# Nanobody design review: an Agrococcus FAD-binding protein

The target was the FAD-binding FR-type domain-containing protein from Agrococcus.

Target sequence: MAGPERVAAVAPRFIELEVLDNQQVSPHIRRVTLGGDEVSAMTPQGFDQWFRFFMRREGQEALRVPKSPSTWFPQYLAMREQHRPWIRNYTVRDFRLDAGELDIDIVCHEDPGPGAAWAMAAERGERAVLLDEGLLYNDDGLEGEILMVGDESVLPAVAGVCGSLEDDARGTVVLEIGHRDDIQEFRRPAGVDIRWVERGSLREGQAALEELRGMRMPEEFGYAYAAGEQQLATGARRHLVRDRGIDKRRITFTGYWKLGKAYVS

Starting nanobody: QVQLVESGGGLVQPGGSLRLSCAASGFSFRDYWMTWVRQAPGKGPEWIAVIYPDGTTERTDSTKGRFTISRDNAKNTLYLQMTSLKPEDTALYYCAKPEDDILLEFYRGPGTQVTVSS

Computed backbone of the complex, before any changes:
Amino acid sequence: MAGPERVAAVAPRFIELEVLDNQQVSPHIRRVTLGGDEVSAMTPQGFDQWFRFFMRREGQEALRVPKSPSTWFPQYLAMREQHRPWIRNYTVRDFRLDAGELDIDIVCHEDPGPGAAWAMAAERGERAVLLDEGLLYNDDGLEGEILMVGDESVLPAVAGVCGSLEDDARGTVVLEIGHRDDIQEFRRPAGVDIRWVERGSLREGQAALEELRGMRMPEEFGYAYAAGEQQLATGARRHLVRDRGIDKRRITFTGYWKLGKAYVS
Amino acid sequence: QVQLVESGGGLVQPGGSLRLSCAASGFSFRDYWMTWVRQAPGKGPEWIAVIYPDGTTERTDSTKGRFTISRDNAKNTLYLQMTSLKPEDTALYYCAKPEDDILLEFYRGPGTQVTVSS
Repeated sequence: MAGPERVAAVAPRFIELEVLDNQQVSPHIRRVTLGGDEVSAMTPQGFDQWFRFFMRREGQEALRVPKSPSTWFPQYLAMREQHRPWIRNYTVRDFRLDAGELDIDIVCHEDPGPGAAWAMAAERGERAVLLDEGLLYNDDGLEGEILMVGDESVLPAVAGVCGSLEDDARGTVVLEIGHRDDIQEFRRPAGVDIRWVERGSLREGQAALEELRGMRMPEEFGYAYAAGEQQLATGARRHLVRDRGIDKRRITFTGYWKLGKAYVS
Repeated sequence: QVQLVESGGGLVQPGGSLRLSCAASGFSFRDYWMTWVRQAPGKGPEWIAVIYPDGTTERTDSTKGRFTISRDNAKNTLYLQMTSLKPEDTALYYCAKPEDDILLEFYRGPGTQVTVSS
């Protein structure tokens, strides 16, 4: 009944990192390059490989993380506020294993959340810790065209998936973006089309959902991946199942973030 | 809608035992990991133990094996068996259910008070 299962990380552990570089690659996207001796312990898996990213809160003297990878979430729930790190999930944007470097892209708006605020302030040498979570993307060998729907927070996942797909893959990506100057170029199969959709004055996710609702579905549908803001992901899945008759077992959907959510302090 | 209701707390003498229960409803209980957390007055919360859908468990070193988490999927109930209780175990104990491990959302119950005192 559930959709495709996640693909597990290979031998996950806490990996200590430091900031090597921090660049504003477009008006609202910062690319942080991370490195350190432990980067080689992470196995590249391509696609939408993602991880828990632990960051020091302003005012804390040291970054503290849960003790065990397998129980990190219950341990995090129980950490005292003064010792609790910021945690955000990020997607590998690029992974240069031979150089010991990992890039992440962080969307930074005018009223930044803690992750964006960290990215805007982080300088070379700032410490961080990651915990590899593997992949959410899993077409489970399903034949047919892929469909991806998301906002700019999903851009790294789209880039990773496109770089990992076979050259003869076919599909459509609908990516909502707030500003055209944040559009990126990346390698993709010739049969994968990207529809960049401007948000304009519409509510987060609305432009992407409208594009999805108006598009022709492929004749040979295979697999869908809907992500980004919570209501975008759930709205896309609901449309695909209820209005297009797509088997929910062919759909991965997940909220990367939720509009209006206050962070746990 | 999700509901978690803890019970079984109370006043107990040092060295005593209690079994806490967490009655769950409004979701497919068997599909989720569950956890117990405690919070003593004036202190931050402290993680106690977690139990996964397959019945495997992990627990904090601070209780030194005195507390055992278990579940009964047929009754949608989570348990914490507490033995050799000490005054330092005095706290509000609550269970929690993950809602979304990506958004880091969870539900917790109102908790049940455990007081260990002569």

All structures and changes in binding described here were predicted, not measured.

1. The CDR2 edit T56S (numbering is sequential along each chain) was predicted to be neutral. Neither threonine nor serine made a lasting contact with the target, so the lost methyl group probably had no role at the interface. The starting design remained the parent sequence, which only an improvement would replace.

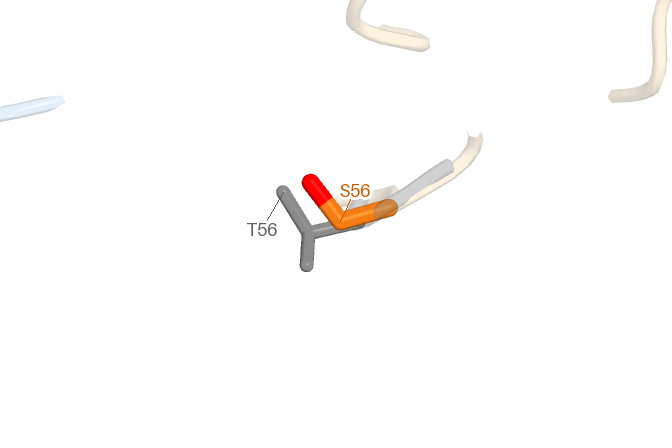
Binder edit T56S, with the old side chain in gray and the new in orange; target residues, blue in other close-ups, are too distant to appear. Here and below, any dashes link polar atoms that lie close in one sampled model; the discussion ignores those that don't recur across predictions.

2. D101Y and L103F, both in CDR3, together reduced predicted binding. D101 had formed salt bridges with target R6 and R52; tyrosine lost these, kept the backbone hydrogen bond to R52 and touched target F73. F103 spread along target G255 to K258 and Y263, but lacked leucine's backbone hydrogen bond to target K261. This step alone could not separate the two effects.

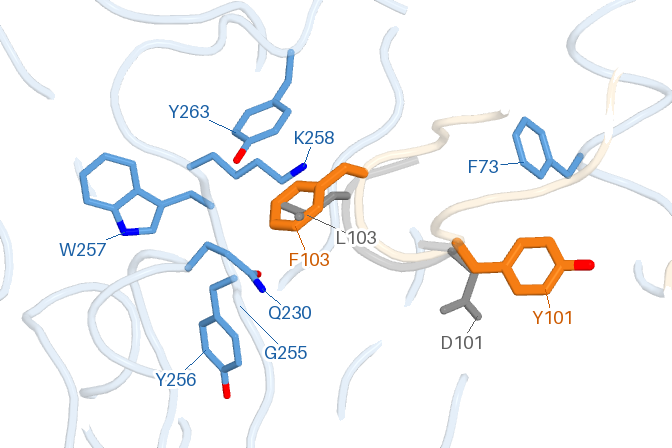
L103F and D101Y with target F73, Q230, G255 to K258 and Y263.

3. L103W on its own was predicted to be deleterious. Tryptophan lay against target G255 to K258 and Y263 and hydrogen-bonded to target Q230, but the backbone bond to target K261 was again absent. Wider contact brought no benefit, suggesting that a large, rigid ring fitted here less well than leucine.

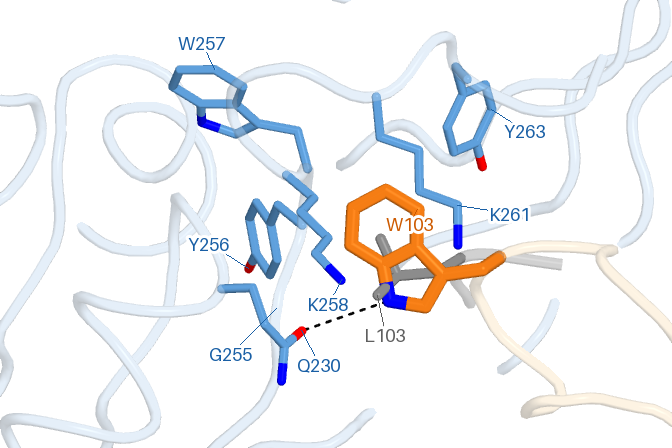
L103W with target Q230, G255 to K258, K261 and Y263.

4. With V50I in CDR2 and I102T in CDR3, the modelled interface deteriorated sharply. Position 50 still rested on target P74. I102 had packed against target R6, W50 and L136, and of these the smaller, polar threonine reached only W50, although it added a backbone bond to target R52. Binder L103 also lost its bond to target K261, and binder E105 its salt bridge to target K258. Reduced hydrophobic packing at 102 was the likelier cause, though that edit was not isolated.

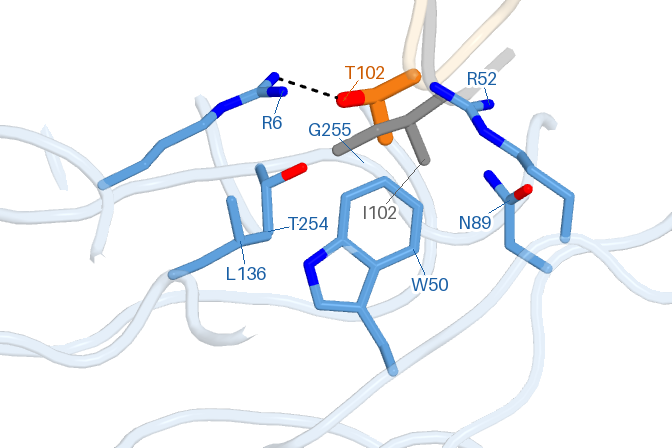
I102T with target R6, W50, R52, N89 and L136.

5. D101Y alone left predicted binding essentially unchanged, and it was not carried forward. Tyrosine gave up the salt bridges but packed against target R6, W50 and E133, hydrogen-bonded to E133 and kept the backbone bond to target R52. These contacts may have compensated for the charge. The result pointed to L103F, or the pairing, as the liability in step 2.

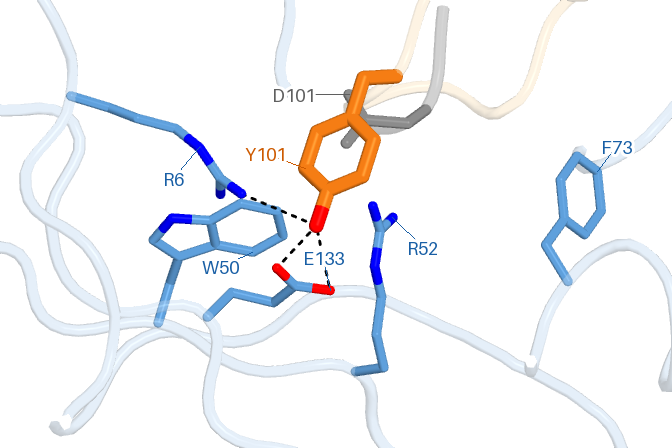
D101Y with target R6, W50, R52, F73 and E133.

6. Y52Q in CDR2 and L104D in CDR3 were expected to hurt severely. Y52 had only grazed target T71, whereas L104 had nestled against target W72, F73 and I87. The variant could not be placed reliably, so its contacts were unknown. The cost of burying a carboxylate in that hydrophobic patch was a plausible explanation, but Y52Q could have contributed.

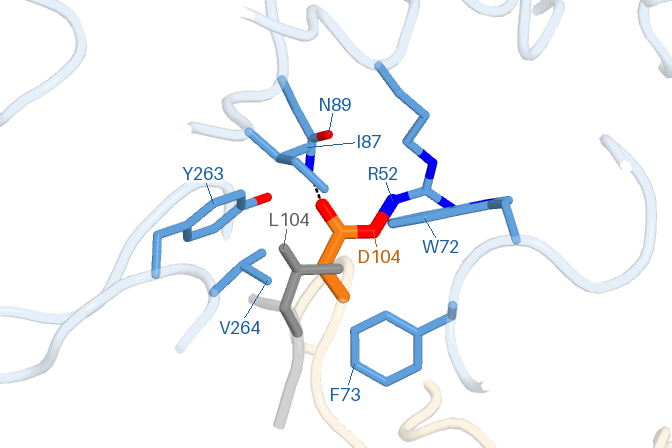
L104D with target R52, W72, F73, I87 and N89.

7. Combining T35V in CDR1 with I102R in CDR3 reduced predicted binding. Position 35 engaged the target in neither form. Arginine retained packing on target W50 and L136 and added hydrogen bonds to target T91 and Y256, but left target R6. Binder L103 lost its bond to target K261, and binder L104 its contact with target F73, so the long, charged side chain may have disturbed the loop.

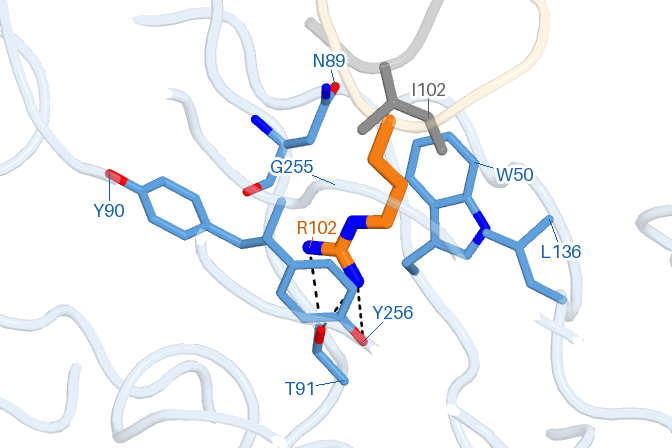
I102R with target W50, N89, T91, L136 and Y256.

8. W33V in CDR1 and E58H in CDR2 were predicted to be strongly deleterious. W33 had covered target F73 and P74, while E58 had no stable partner. No trustworthy arrangement of the new complex emerged. Valine may have been too small to replace the aromatic ring, although the edits were not tested apart.

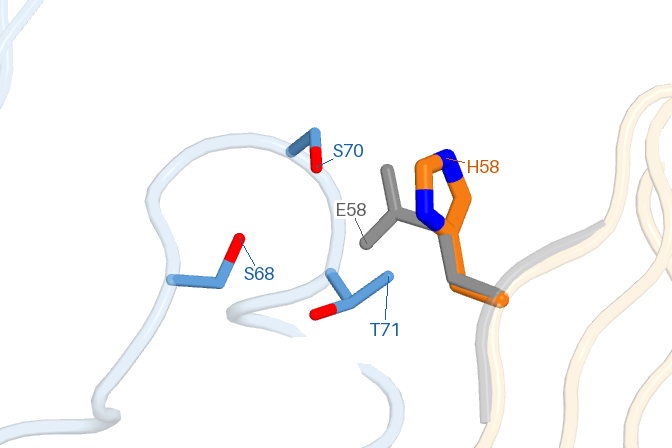
E58H near target S68, S70 and T71, with the variant overlaid on the earlier design's pose.

9. The modelled interface deteriorated greatly after the CDR3 edits D101N and L104H. The binder shifted: N101 moved from target R6 and R52 to target F253 and G255, and H104 exchanged leucine's hydrophobic patch for target N89, Y263 and V264. Binder I102 lost its hold on target W50, N89 and L136. Since step 5 had tolerated an uncharged residue at 101, suspicion fell more on the polar histidine, without proof.

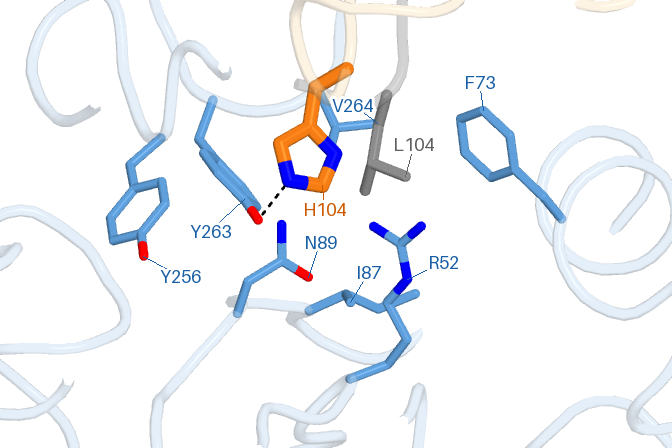
L104H with target R52, F73, I87, N89, Y263 and V264.

10. D100R, a charge reversal in CDR3, was expected to hurt. Aspartate had only brushed target F73, and arginine found no steady partner. Its neighbor D101, however, lost its salt bridges to target R6 and R52 and its backbone bond to R52. A positive charge near these arginines may have unsettled the loop, leaving 101 without the replacement contacts seen in step 5.

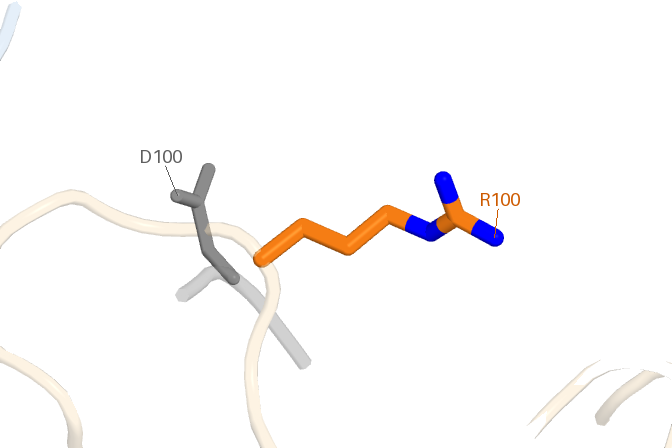
D100R, with the old binder overlaid on the new pose and no target residue near enough to draw.

11. Predicted binding was reduced by L104N and E105Y in CDR3. Asparagine hydrogen-bonded to target R52 and N89 and still touched target I87, but left target W72 and F73. Y105 leaned on target K261 in place of glutamate's salt bridge to target K258, a lysine that binder E99 now paired with. The new polar contacts apparently did not make up for the losses, though neither edit could be blamed individually.

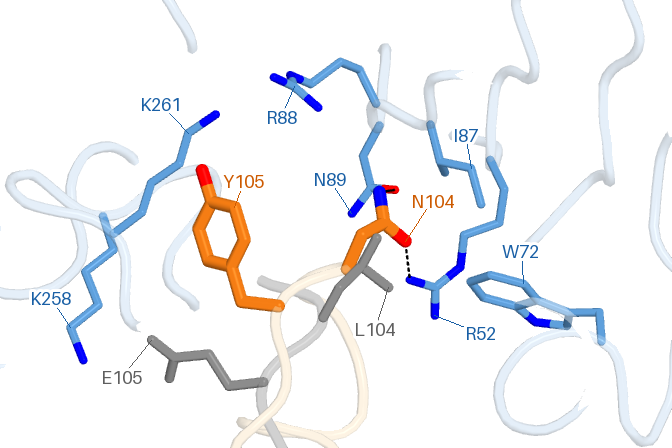
L104N and E105Y with target R52, W72, I87, N89, K258 and K261.

12. The CDR3 pair P98D and L103V was predicted to be highly deleterious. P98 had made no persistent target contact, while L103 had packed against target G255 and W257. The variant's placement was too uncertain for contacts to explain the result. Removing proline may have loosened the loop, and valine may have been too short.

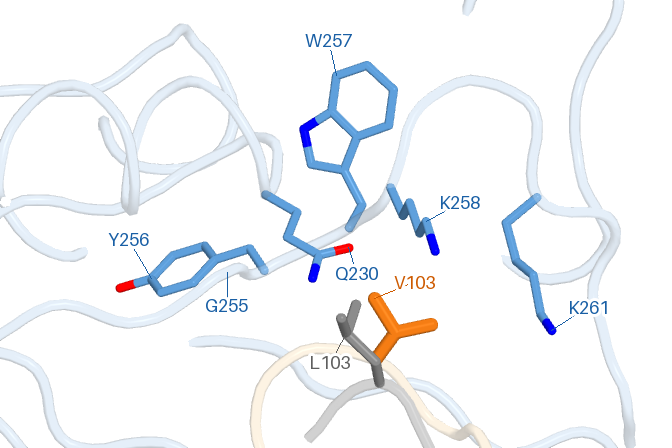
L103V with target Q230, G255 to K258 and K261.

13. Y52L in CDR2 with L103I in CDR3 was predicted to be neutral, so the parent sequence stood. L52 settled against target T71 and P74, a fuller contact than tyrosine had made. I103 packed along target Y256 to K258 and preserved the backbone bond to target K261, while binder L104 slipped off target W72. An aliphatic residue of leucine's size seemed acceptable at 103, although opposing effects could have cancelled.

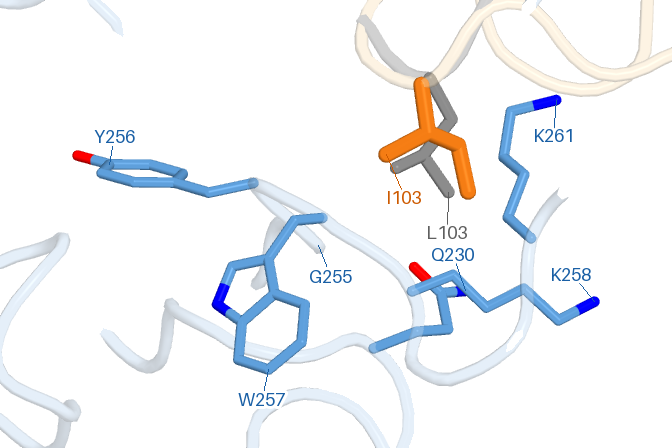
L103I with target Q230, G255 to K258 and K261.

14. Y52L with E58F, both in CDR2, improved predicted binding. L52 again met target T71 and P74, and F58 packed against target P74 and Q75, where glutamate had made no lasting contact. Nonpolar side chains plausibly suited the proline ring on this target helix. Comparison with step 13 suggested a contribution from F58, but it was never tried alone. Both edits entered the parent sequence.

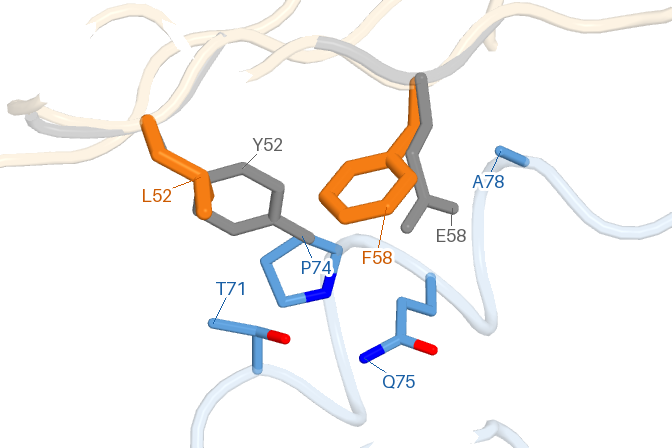
E58F and Y52L with target T71, P74, Q75 and A78, with the old binder overlaid on the new pose.

15. The CDR3 edit F106L was predicted to be beneficial. In the parent sequence, phenylalanine had pressed against target F73 and L77; leucine only skimmed them, while binder I102 gained contact with target T254. The lighter local contact did not itself explain the gain, but a smaller side chain may have let the loop seat better. The edit was carried forward.

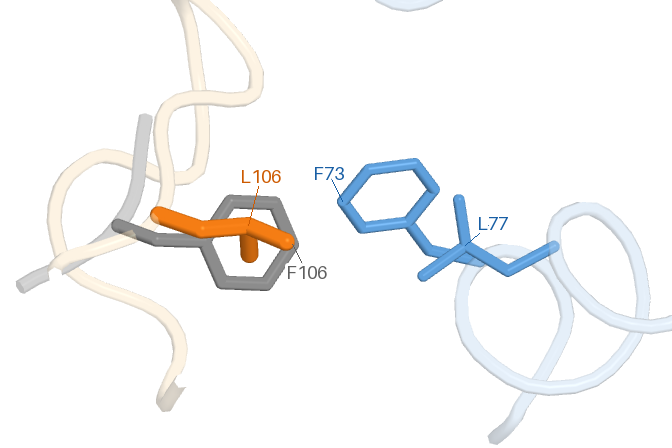
F106L with target F73 and L77.

16. When L103F was made alone in the updated parent sequence, the modelled interface deteriorated. The ring reached target Y256, K258 and Y263 but gave up target G255 and the backbone bond to target K261, and binder I102 lost target T254. With steps 2 and 3, this suggested that aromatic bulk fitted poorly at 103. The missing backbone bond was unlikely to be the whole reason, since neutral step 5 had also lost it.

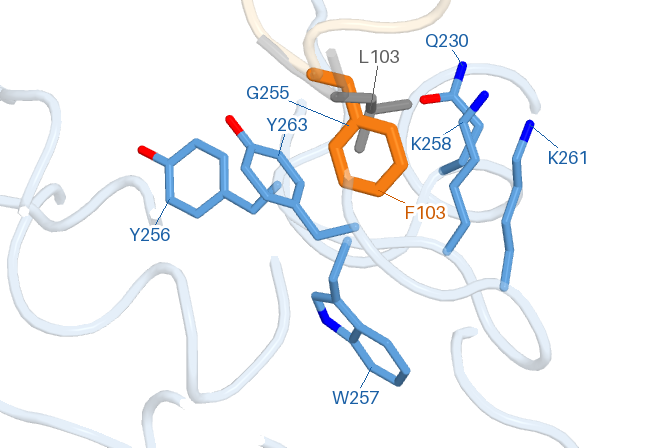
L103F with target Q230, G255 to K258, K261 and Y263.

17. W33Y in CDR1 and D100N in CDR3 were expected to help, and both were kept. Tryptophan had by now contacted target F73, P74 and L77; tyrosine held only P74, and N100 lightly touched target Q230. Binder V50 gained target L77, binder D61 reached target R80, and binder I102 added a backbone bond to target R52, which lost its salt bridge with binder D101. A smaller ring may have allowed a closer fit along the helix, but the credit could not be divided between the edits.

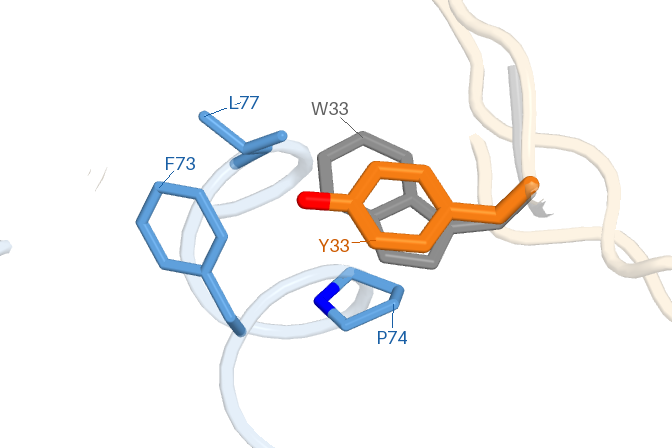
W33Y with target F73, P74 and L77.

The best design came from step 17 and carried W33Y, Y52L, E58F, D100N and F106L. Its predicted binding was greatly improved over the start, and its interface was modelled with confidence.

Final nanobody: QVQLVESGGGLVQPGGSLRLSCAASGFSFRDYYMTWVRQAPGKGPEWIAVILPDGTTFRTDSTKGRFTISRDNAKNTLYLQMTSLKPEDTALYYCAKPENDILLELYRGPGTQVTVSS

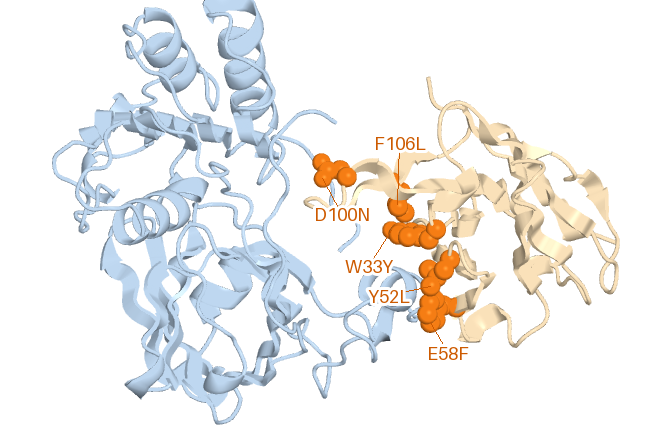
The final complex, with the target in pale blue, the binder in pale orange and side chains that differ from the start as orange spheres.

Against the target surface from T71 to L77, the predictions favored nonpolar and aromatic side chains. Binder Y33, V50, L52 and F58 gathered around target P74, while the binder's framework residue W47 met target L77 and V264. Every improving step included an edit facing this surface.

In CDR3, they favored an aliphatic core between acidic flanks. Binder I102 packed against target R6, W50 and T254, with backbone bonds to target R52 and N89; binder L103 lay against target K258, and binder L104 against target W72 and F73. On the flanks, E105 paired with target K258 and K261, and D101 with target R6, although tyrosine was tolerated at 101. Leucine was preferred to phenylalanine at 106.

The clearest things to avoid in the binder, each predicted to hurt as a single edit, were phenylalanine or tryptophan at 103 and arginine at 100. Polar or charged residues at 102 and 104, valine at 33, and P98D with L103V were also disfavored, though that evidence came only from paired edits.